Researcher: The target is an antitoxin VbhA domain-containing protein from Cyanobacteriota: MSGKDVRESSQNANSQDAAELEKLKARVDRAIVDARLSREERDDIMRRIYADGRVSVEECEVLRLLQNKIWEGEIQID

The starting antibody Fv, numbered sequentially along each heavy (HC) and light (LC) chain, is: VH: QVQLQQPGAELVQPGTSVRLSCKASGYTFTEFEMHWVKQRPGQGLEWIGEIVPLAGITNYNEKFKTKATLTVDKSSSTAYMQLSSLTSEDSAVYYCTRPREGTRALKYWGQGTLVTVSA VL: DIQMTQSPASLSASVGETVTITCRASGNIKKNLAWYQQKQGKSPQLLVYNADNLEDGVPSRFSGSESGTQYSLKINSLQPEDFGSYYCQHYYNLVITFGSGTKLELK

The two are predicted to dock like this:
Amino acid sequence: MSGKDVRESSQNANSQDAAELEKLKARVDRAIVDARLSREERDDIMRRIYADGRVSVEECEVLRLLQNKIWEGEIQID
Amino acid sequence: QVQLQQPGAELVQPGTSVRLSCKASGYTFTEFEMHWVKQRPGQGLEWIGEIVPLAGITNYNEKFKTKATLTVDKSSSTAYMQLSSLTSEDSAVYYCTRPREGTRALKYWGQGTLVTVSA
Amino acid sequence: DIQMTQSPASLSASVGETVTITCRASGNIKKNLAWYQQKQGKSPQLLVYNADNLEDGVPSRFSGSESGTQYSLKINSLQPEDFGSYYCQHYYNLVITFGSGTKLELK
Repeated sequence: MSGKDVRESSQNANSQDAAELEKLKARVDRAIVDARLSREERDDIMRRIYADGRVSVEECEVLRLLQNKIWEGEIQID
Repeated sequence: QVQLQQPGAELVQPGTSVRLSCKASGYTFTEFEMHWVKQRPGQGLEWIGEIVPLAGITNYNEKFKTKATLTVDKSSSTAYMQLSSLTSEDSAVYYCTRPREGTRALKYWGQGTLVTVSA
Repeated sequence: DIQMTQSPASLSASVGETVTITCRASGNIKKNLAWYQQKQGKSPQLLVYNADNLEDGVPSRFSGSESGTQYSLKINSLQPEDFGSYYCQHYYNLVITFGSGTKLELK
């Protein structure tokens, strides 16, 4: 684990980031279950992932999962 | 310290392809998106697209979807853009650019590669 | 897609004047807007991000603001080195859009 100052600063930012990531995962999971995703909701998911100019390892996993499901036809964009 | 290095110029023939390079240094290449921007002489800026280097995930301006292909080589910290089926409309300066931390405002810019498609 | 309408297309001004350049977004971009300066033959340089945050090293005579969907770049007390082209750019949606540009020329 990192040092105290780094940990406390990282933990505050990580808690907000972790909560946002969990919301993104839940939205993608719902789309997989529904086999459908509106174009507006897809665009909002993408916007939130890209918003800060960087894409984390975890967000890359969410993006790849979503793109693969759409490409394979398991999620229909409407 | 962030630097994006591009070749200064490319002279190419119509109907061929060219691959433009953008070598990044001074930061962790896989942590930030890389964007590409076109500027024809005396004209404005057009966003071509972006690539997430970690996963190779791309997003394109619809205008450029069949013209440009973005790739990366993570081992050399280099982004590439291939332009296909070149015409005189492709003669322009092409920039690679990276966002500042915290937004997608484009803070770091290469010096640009001038592509000239001979008539 | 959200369009950016930038005005004016060109502007002539004297050293010491105050000028304002505007961009109107066709939808709500929630302050996800940047301003760039580009001098002849050079790469664009970021001036302002998130509508009103001045990038490090940019003189304080530059400022950004917004009202609704209209965004403005103001240059107080214009200096000789401020001539060149200015572009707005939104990054609210995945697709980035630049304004058409404003050429600022010495009168």

Modeller: Every structure and every effect on binding here is a computed prediction, not a measurement.

Researcher: Should I prioritize HC E33T when choosing which binders to make?

Modeller: Yes, predicted binding rises, and this becomes the current lead. The CDR-H1 glutamate rests against target Y50 and G53. Threonine keeps the Y50 contact and hydrogen-bonds to the G53 backbone through both its side chain and backbone, suggesting that a shorter, uncharged residue fits better.

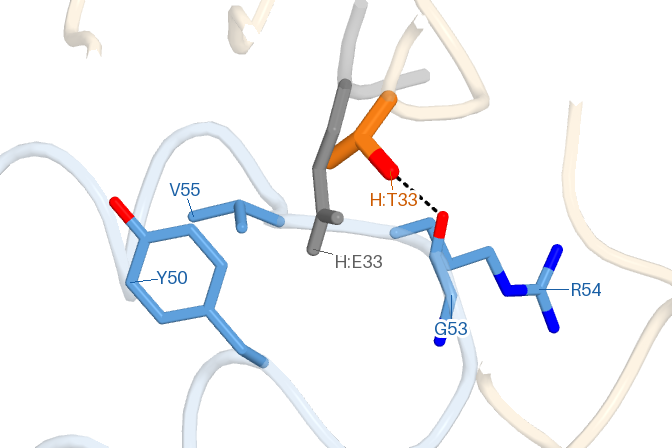
HC E33T, with the old side chain gray, the new one orange, and target Y50, G53, R54 and V55 blue. Only one of the repeated predictions is pictured each time, with dashes for its possible hydrogen bonds; the text counts only contacts that most of the models share.

Researcher: Summarise the binding consequence of HC G102V.

Modeller: Predicted binding is essentially unaltered, so glycine stays. Its CDR-H3 backbone hydrogen-bonds to target D52, whereas valine only grazes A51 and D52. HC E101 also loses its salt bridge to target R54, though added CDR-H2 contacts with target R64 may compensate.

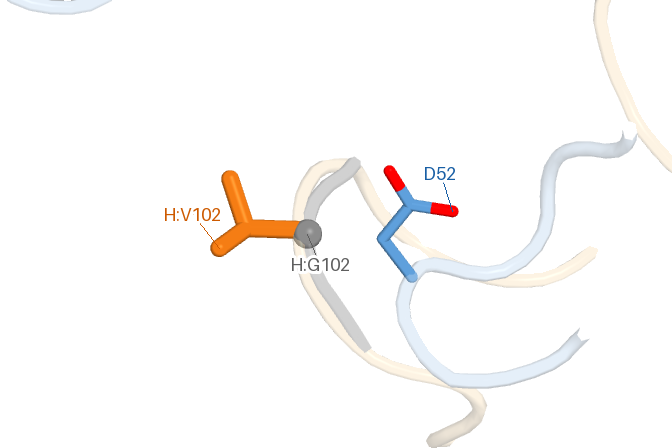
HC G102V beside target D52, with the old binder overlaid on the new pose.

Researcher: Should I expect HC T33L with HC A55I to leave binding intact, or change it?

Modeller: Expect a change for the better; both carry forward. Leucine retains target Y50 and the backbone bond to G53 while reaching V55. In CDR-H2, alanine meets only target C60, but isoleucine also reaches L63 and R64. Fuller hydrophobic packing probably helps, though neither mutation can be credited alone.

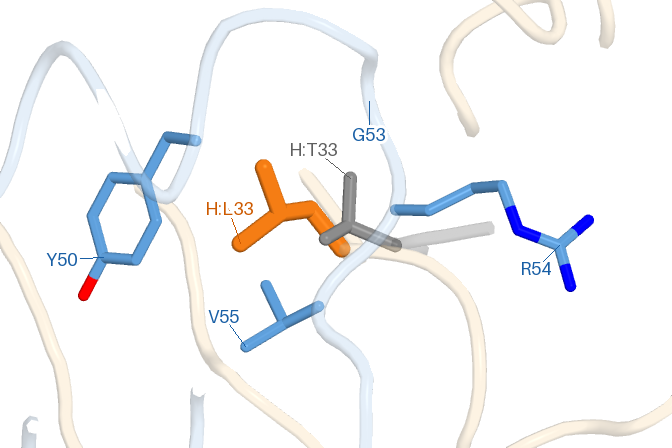
HC T33L with target Y50, G53, R54 and V55.

Researcher: Is a variant with HC E101S, HC K107E and LC N93D worth prioritizing?

Modeller: Not particularly; computed binding is about the same, and the current lead stands. Serine gives up the salt bridge to target R54, which suggests that bridge is dispensable. HC 107 makes no lasting contact with either charge, and LC 93 only brushes target R47 before and after.

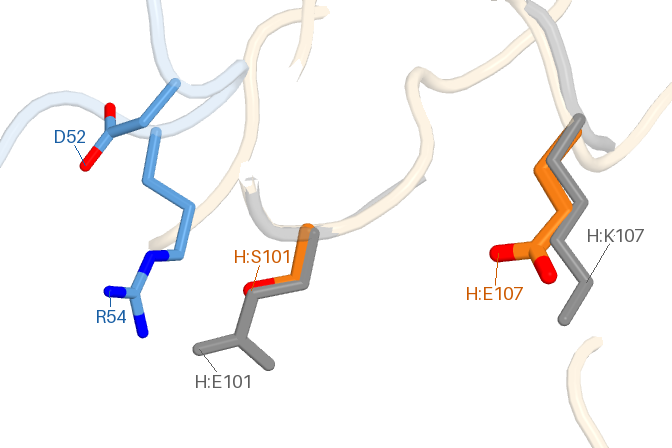
HC E101S and K107E, shown with target D52 and R54.

Researcher: Sum up the effect of HC I55S, LC N93D and LC V95P together.

Modeller: Greatly reduced predicted binding. The variant cannot be placed reliably on the target, so its contacts are unknown. Removing the isoleucine that covers target C60, L63 and R64 is a plausible cause. LC N93 and V95 offer little contact to lose, but proline could reshape CDR-L3.

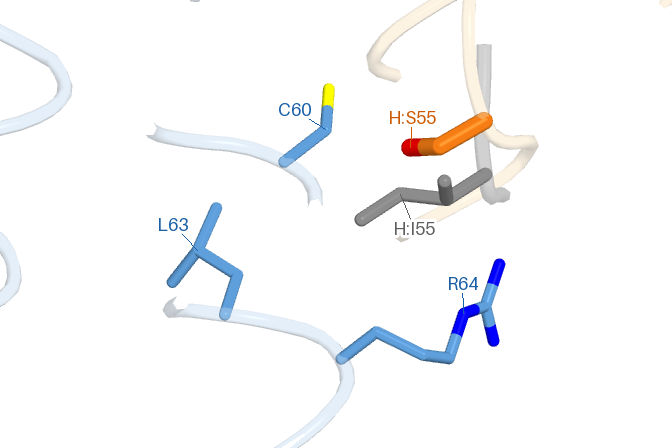
HC I55S with target C60, L63 and R64.

Researcher: Would HC V52Y plus HC G102N leave binding intact?

Modeller: No, it is predicted to become far worse, with no dependable binding geometry. In the current lead, HC V52 sits against target Y50 and V55, and HC G102 bonds to the target D52 backbone. Tyrosine may overcrowd the valine's site, but the two effects cannot be separated.

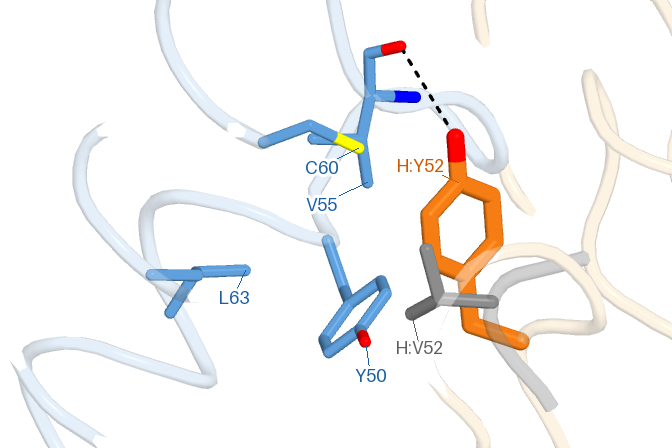
HC V52Y with target Y50, V55, C60 and L63.

Researcher: Should HC I55F with HC G102R be a priority?

Modeller: No, modelled binding falls sharply. Phenylalanine keeps target C60 and R64 but loses L63. Arginine preserves the backbone bond and adds salt bridges to target D17 and D52. Meanwhile, HC E31 loses its backbone bond to target V55, and HC I57 leaves target Q67. The added bulk may unsettle the fit more than the salt bridges repay.

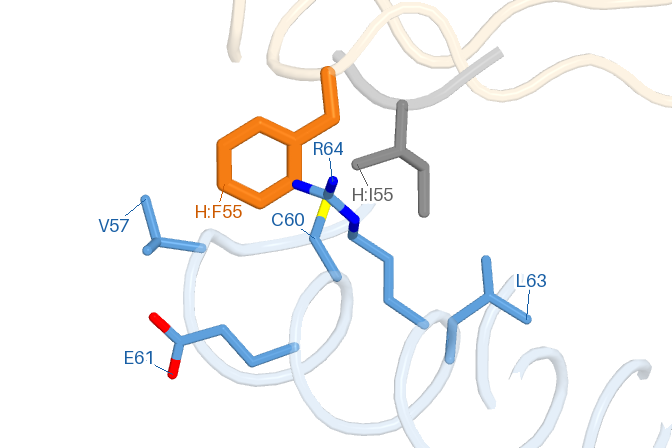
HC I55F with target V57, C60, E61, L63 and R64.

Researcher: What is the consequence of combining HC I55S, LC E55H and LC Y92W?

Modeller: Much weaker predicted binding. Serine retains target C60 but gives up L63 and R64, and contacts with target D43, V55 and Q67 disappear elsewhere. Tryptophan lies closer against target R47 than tyrosine does, while LC 55 stays off the interface. Both variants containing HC I55S fare badly, which implicates it without isolating it.

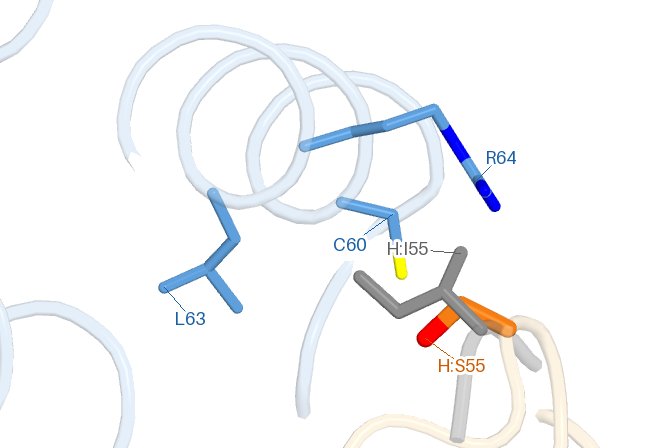
HC I55S beside target C60, L63 and R64.

Researcher: Should I expect HC T103S to change binding?

Modeller: Expect it to stay roughly intact; the current lead keeps threonine. This CDR-H3 residue bonds backbone to backbone with target D52 and G53. Serine keeps only the D52 bond, and HC R104 slips off target A51, so those lost contacts appear to matter little.

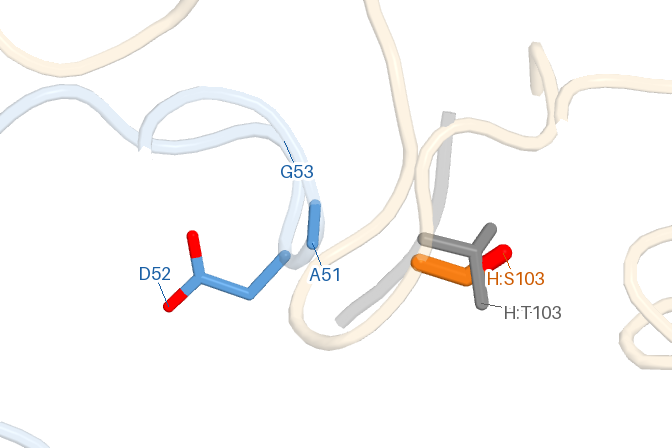
HC T103S with target A51, D52 and G53.

Researcher: Does LC L94K deserve priority?

Modeller: No, predicted binding drops steeply. This CDR-L3 leucine nestles against target D43, M46 and Y50, whereas lysine finds no stable contact, even with the acidic D43. As the only mutation, it accounts for the loss, probably because the methionine and tyrosine surface suits a nonpolar partner.

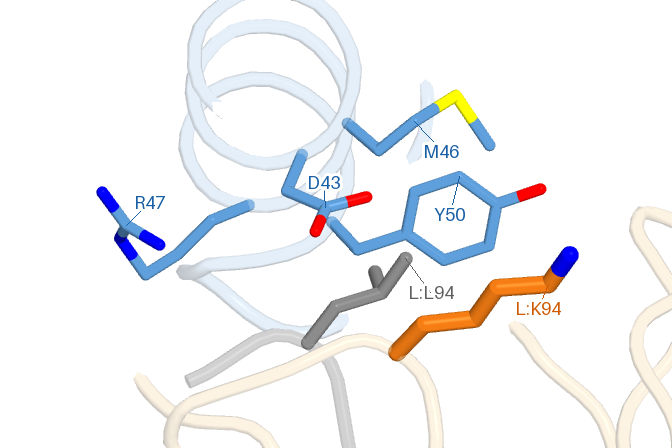
LC L94K with target D43, M46, R47 and Y50.

Researcher: Summarise what HC G102M does to binding.

Modeller: Computed binding is reduced. Methionine keeps glycine's backbone bond to target D52, but neighbouring HC E101 loses its packing and salt bridge with target R54. Earlier variants lose that bridge without penalty, so the contacts do not fully explain the decline.

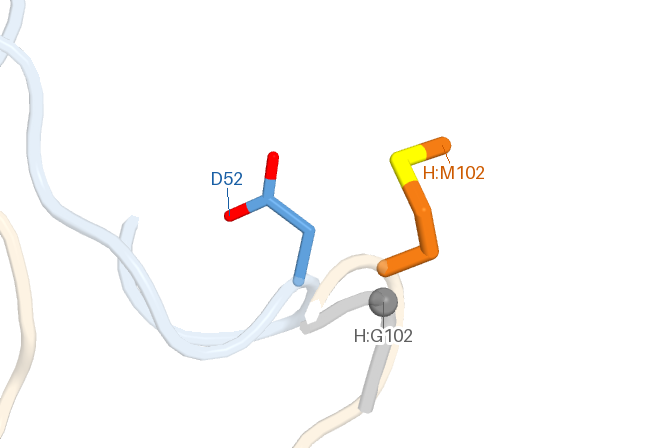
HC G102M beside target D52.

Researcher: Should I expect HC F32L, HC L54I and HC R104N together to leave binding intact, or change it?

Modeller: Expect a large change for the worse, with no trustworthy placement on the target. In the current lead, HC F32 meets target R54, HC L54 covers target V57 and C60, and HC R104 lies against target Y50 and A51. Reshaping side chains in all three HC loops may disturb that packing, but no single mutation can be blamed.

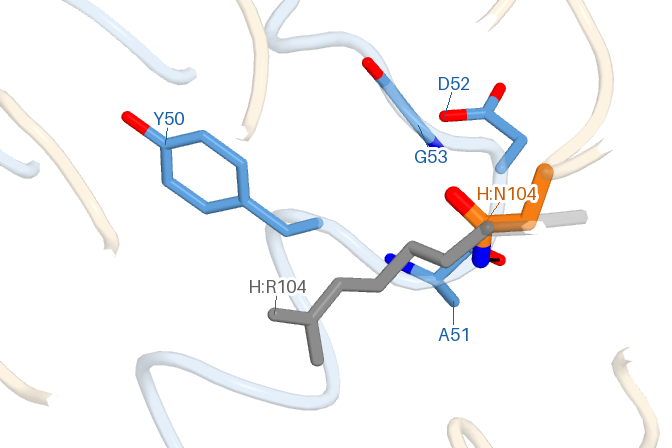
HC R104N with target Y50, A51, D52 and G53.

Researcher: Should I prioritize HC E101G with LC Y92A and LC N93L?

Modeller: Yes, predicted binding rises, making this the current lead. Glycine gives up the salt bridge and packing with target R54, while HC E31 gains packing there. LC 92 and 93 only skim target R47, before and after. Smaller residues at HC 101 and LC 92 might let the loops settle, but no mutation is isolated.

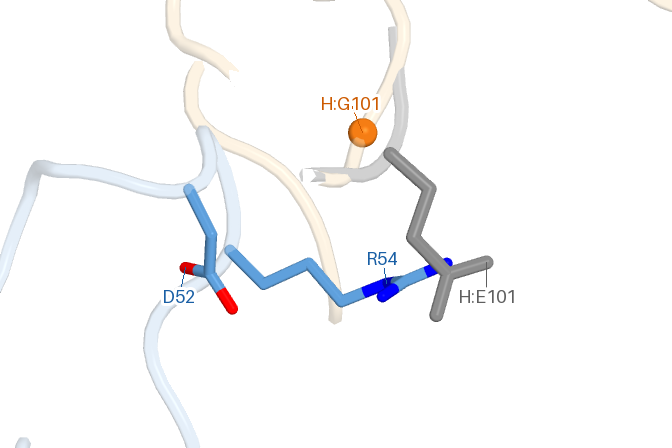
HC E101G with target D52 and R54.

Researcher: What is the binding consequence of LC L93S?

Modeller: Predicted binding hardly moves, and leucine stays. Both residues merely graze target R47, consistent with a tolerant position at the rim.

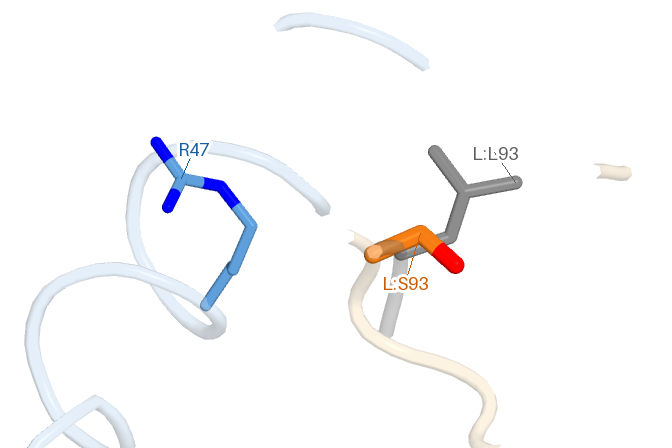
LC L93S beside target R47.

Researcher: Would HC F32S, HC I57T and LC L93F leave binding intact?

Modeller: No, modelled binding is far worse. Serine trades packing against target R54 for a hydrogen bond to the G53 backbone, and HC E31 loses its R54 packing too. Threonine keeps target L63 and Q67, adding a hydrogen bond to Q67, while LC 93 remains peripheral. Lost packing may outweigh the new bonds.

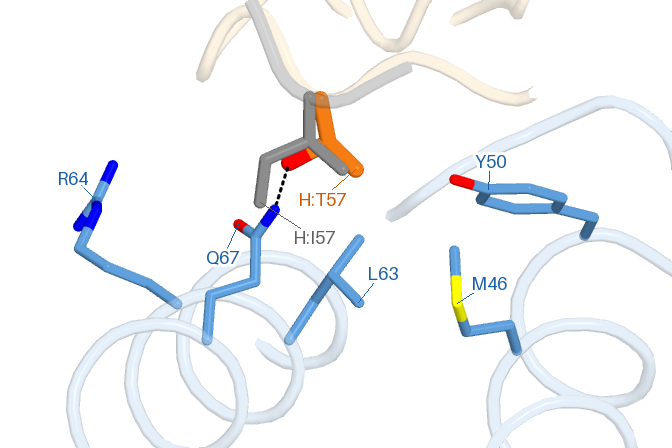
HC I57T with target M46, Y50, L63, R64 and Q67.

Researcher: Which design is best overall?

Modeller: The one with HC E33L, A55I and E101G plus LC Y92A and N93L, predicted to bind far better than the start, with a confidently modelled interface: VH: QVQLQQPGAELVQPGTSVRLSCKASGYTFTEFLMHWVKQRPGQGLEWIGEIVPLIGITNYNEKFKTKATLTVDKSSSTAYMQLSSLTSEDSAVYYCTRPRGGTRALKYWGQGTLVTVSA VL: DIQMTQSPASLSASVGETVTITCRASGNIKKNLAWYQQKQGKSPQLLVYNADNLEDGVPSRFSGSESGTQYSLKINSLQPEDFGSYYCQHYALLVITFGSGTKLELK

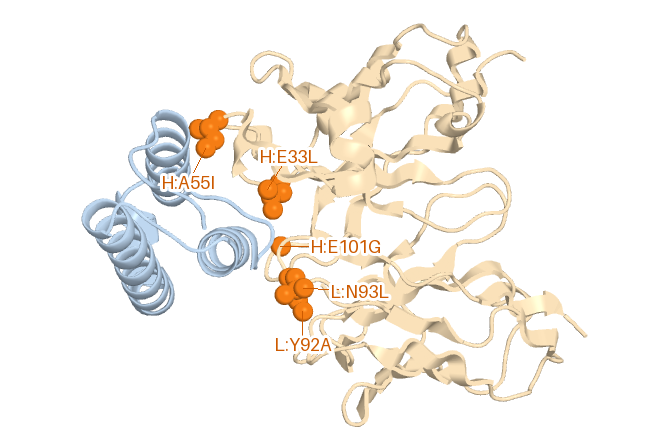
The final complex, with the target pale blue, the binder pale orange and the mutated side chains as orange spheres.

Researcher: What does this target want from a binder?

Modeller: The predictions favor medium-sized hydrophobic residues: HC L33 and V52 around target Y50 and V55, LC L94 against target M46 and Y50, and HC L54, I55 and I57 along the target helix from V57 to Q67. They also favor backbone hydrogen bonds to the target's D52 to V55 loop, with acidic HC E31 and aromatic HC F32 meeting target R54. Nothing tried improves on HC G102. The predictions disfavor lysine at LC 94 and methionine at HC 102. Less certainly, because the mutations come in combinations, they disfavor serine at HC 32 or 55 and aromatic bulk at HC 52 or 55.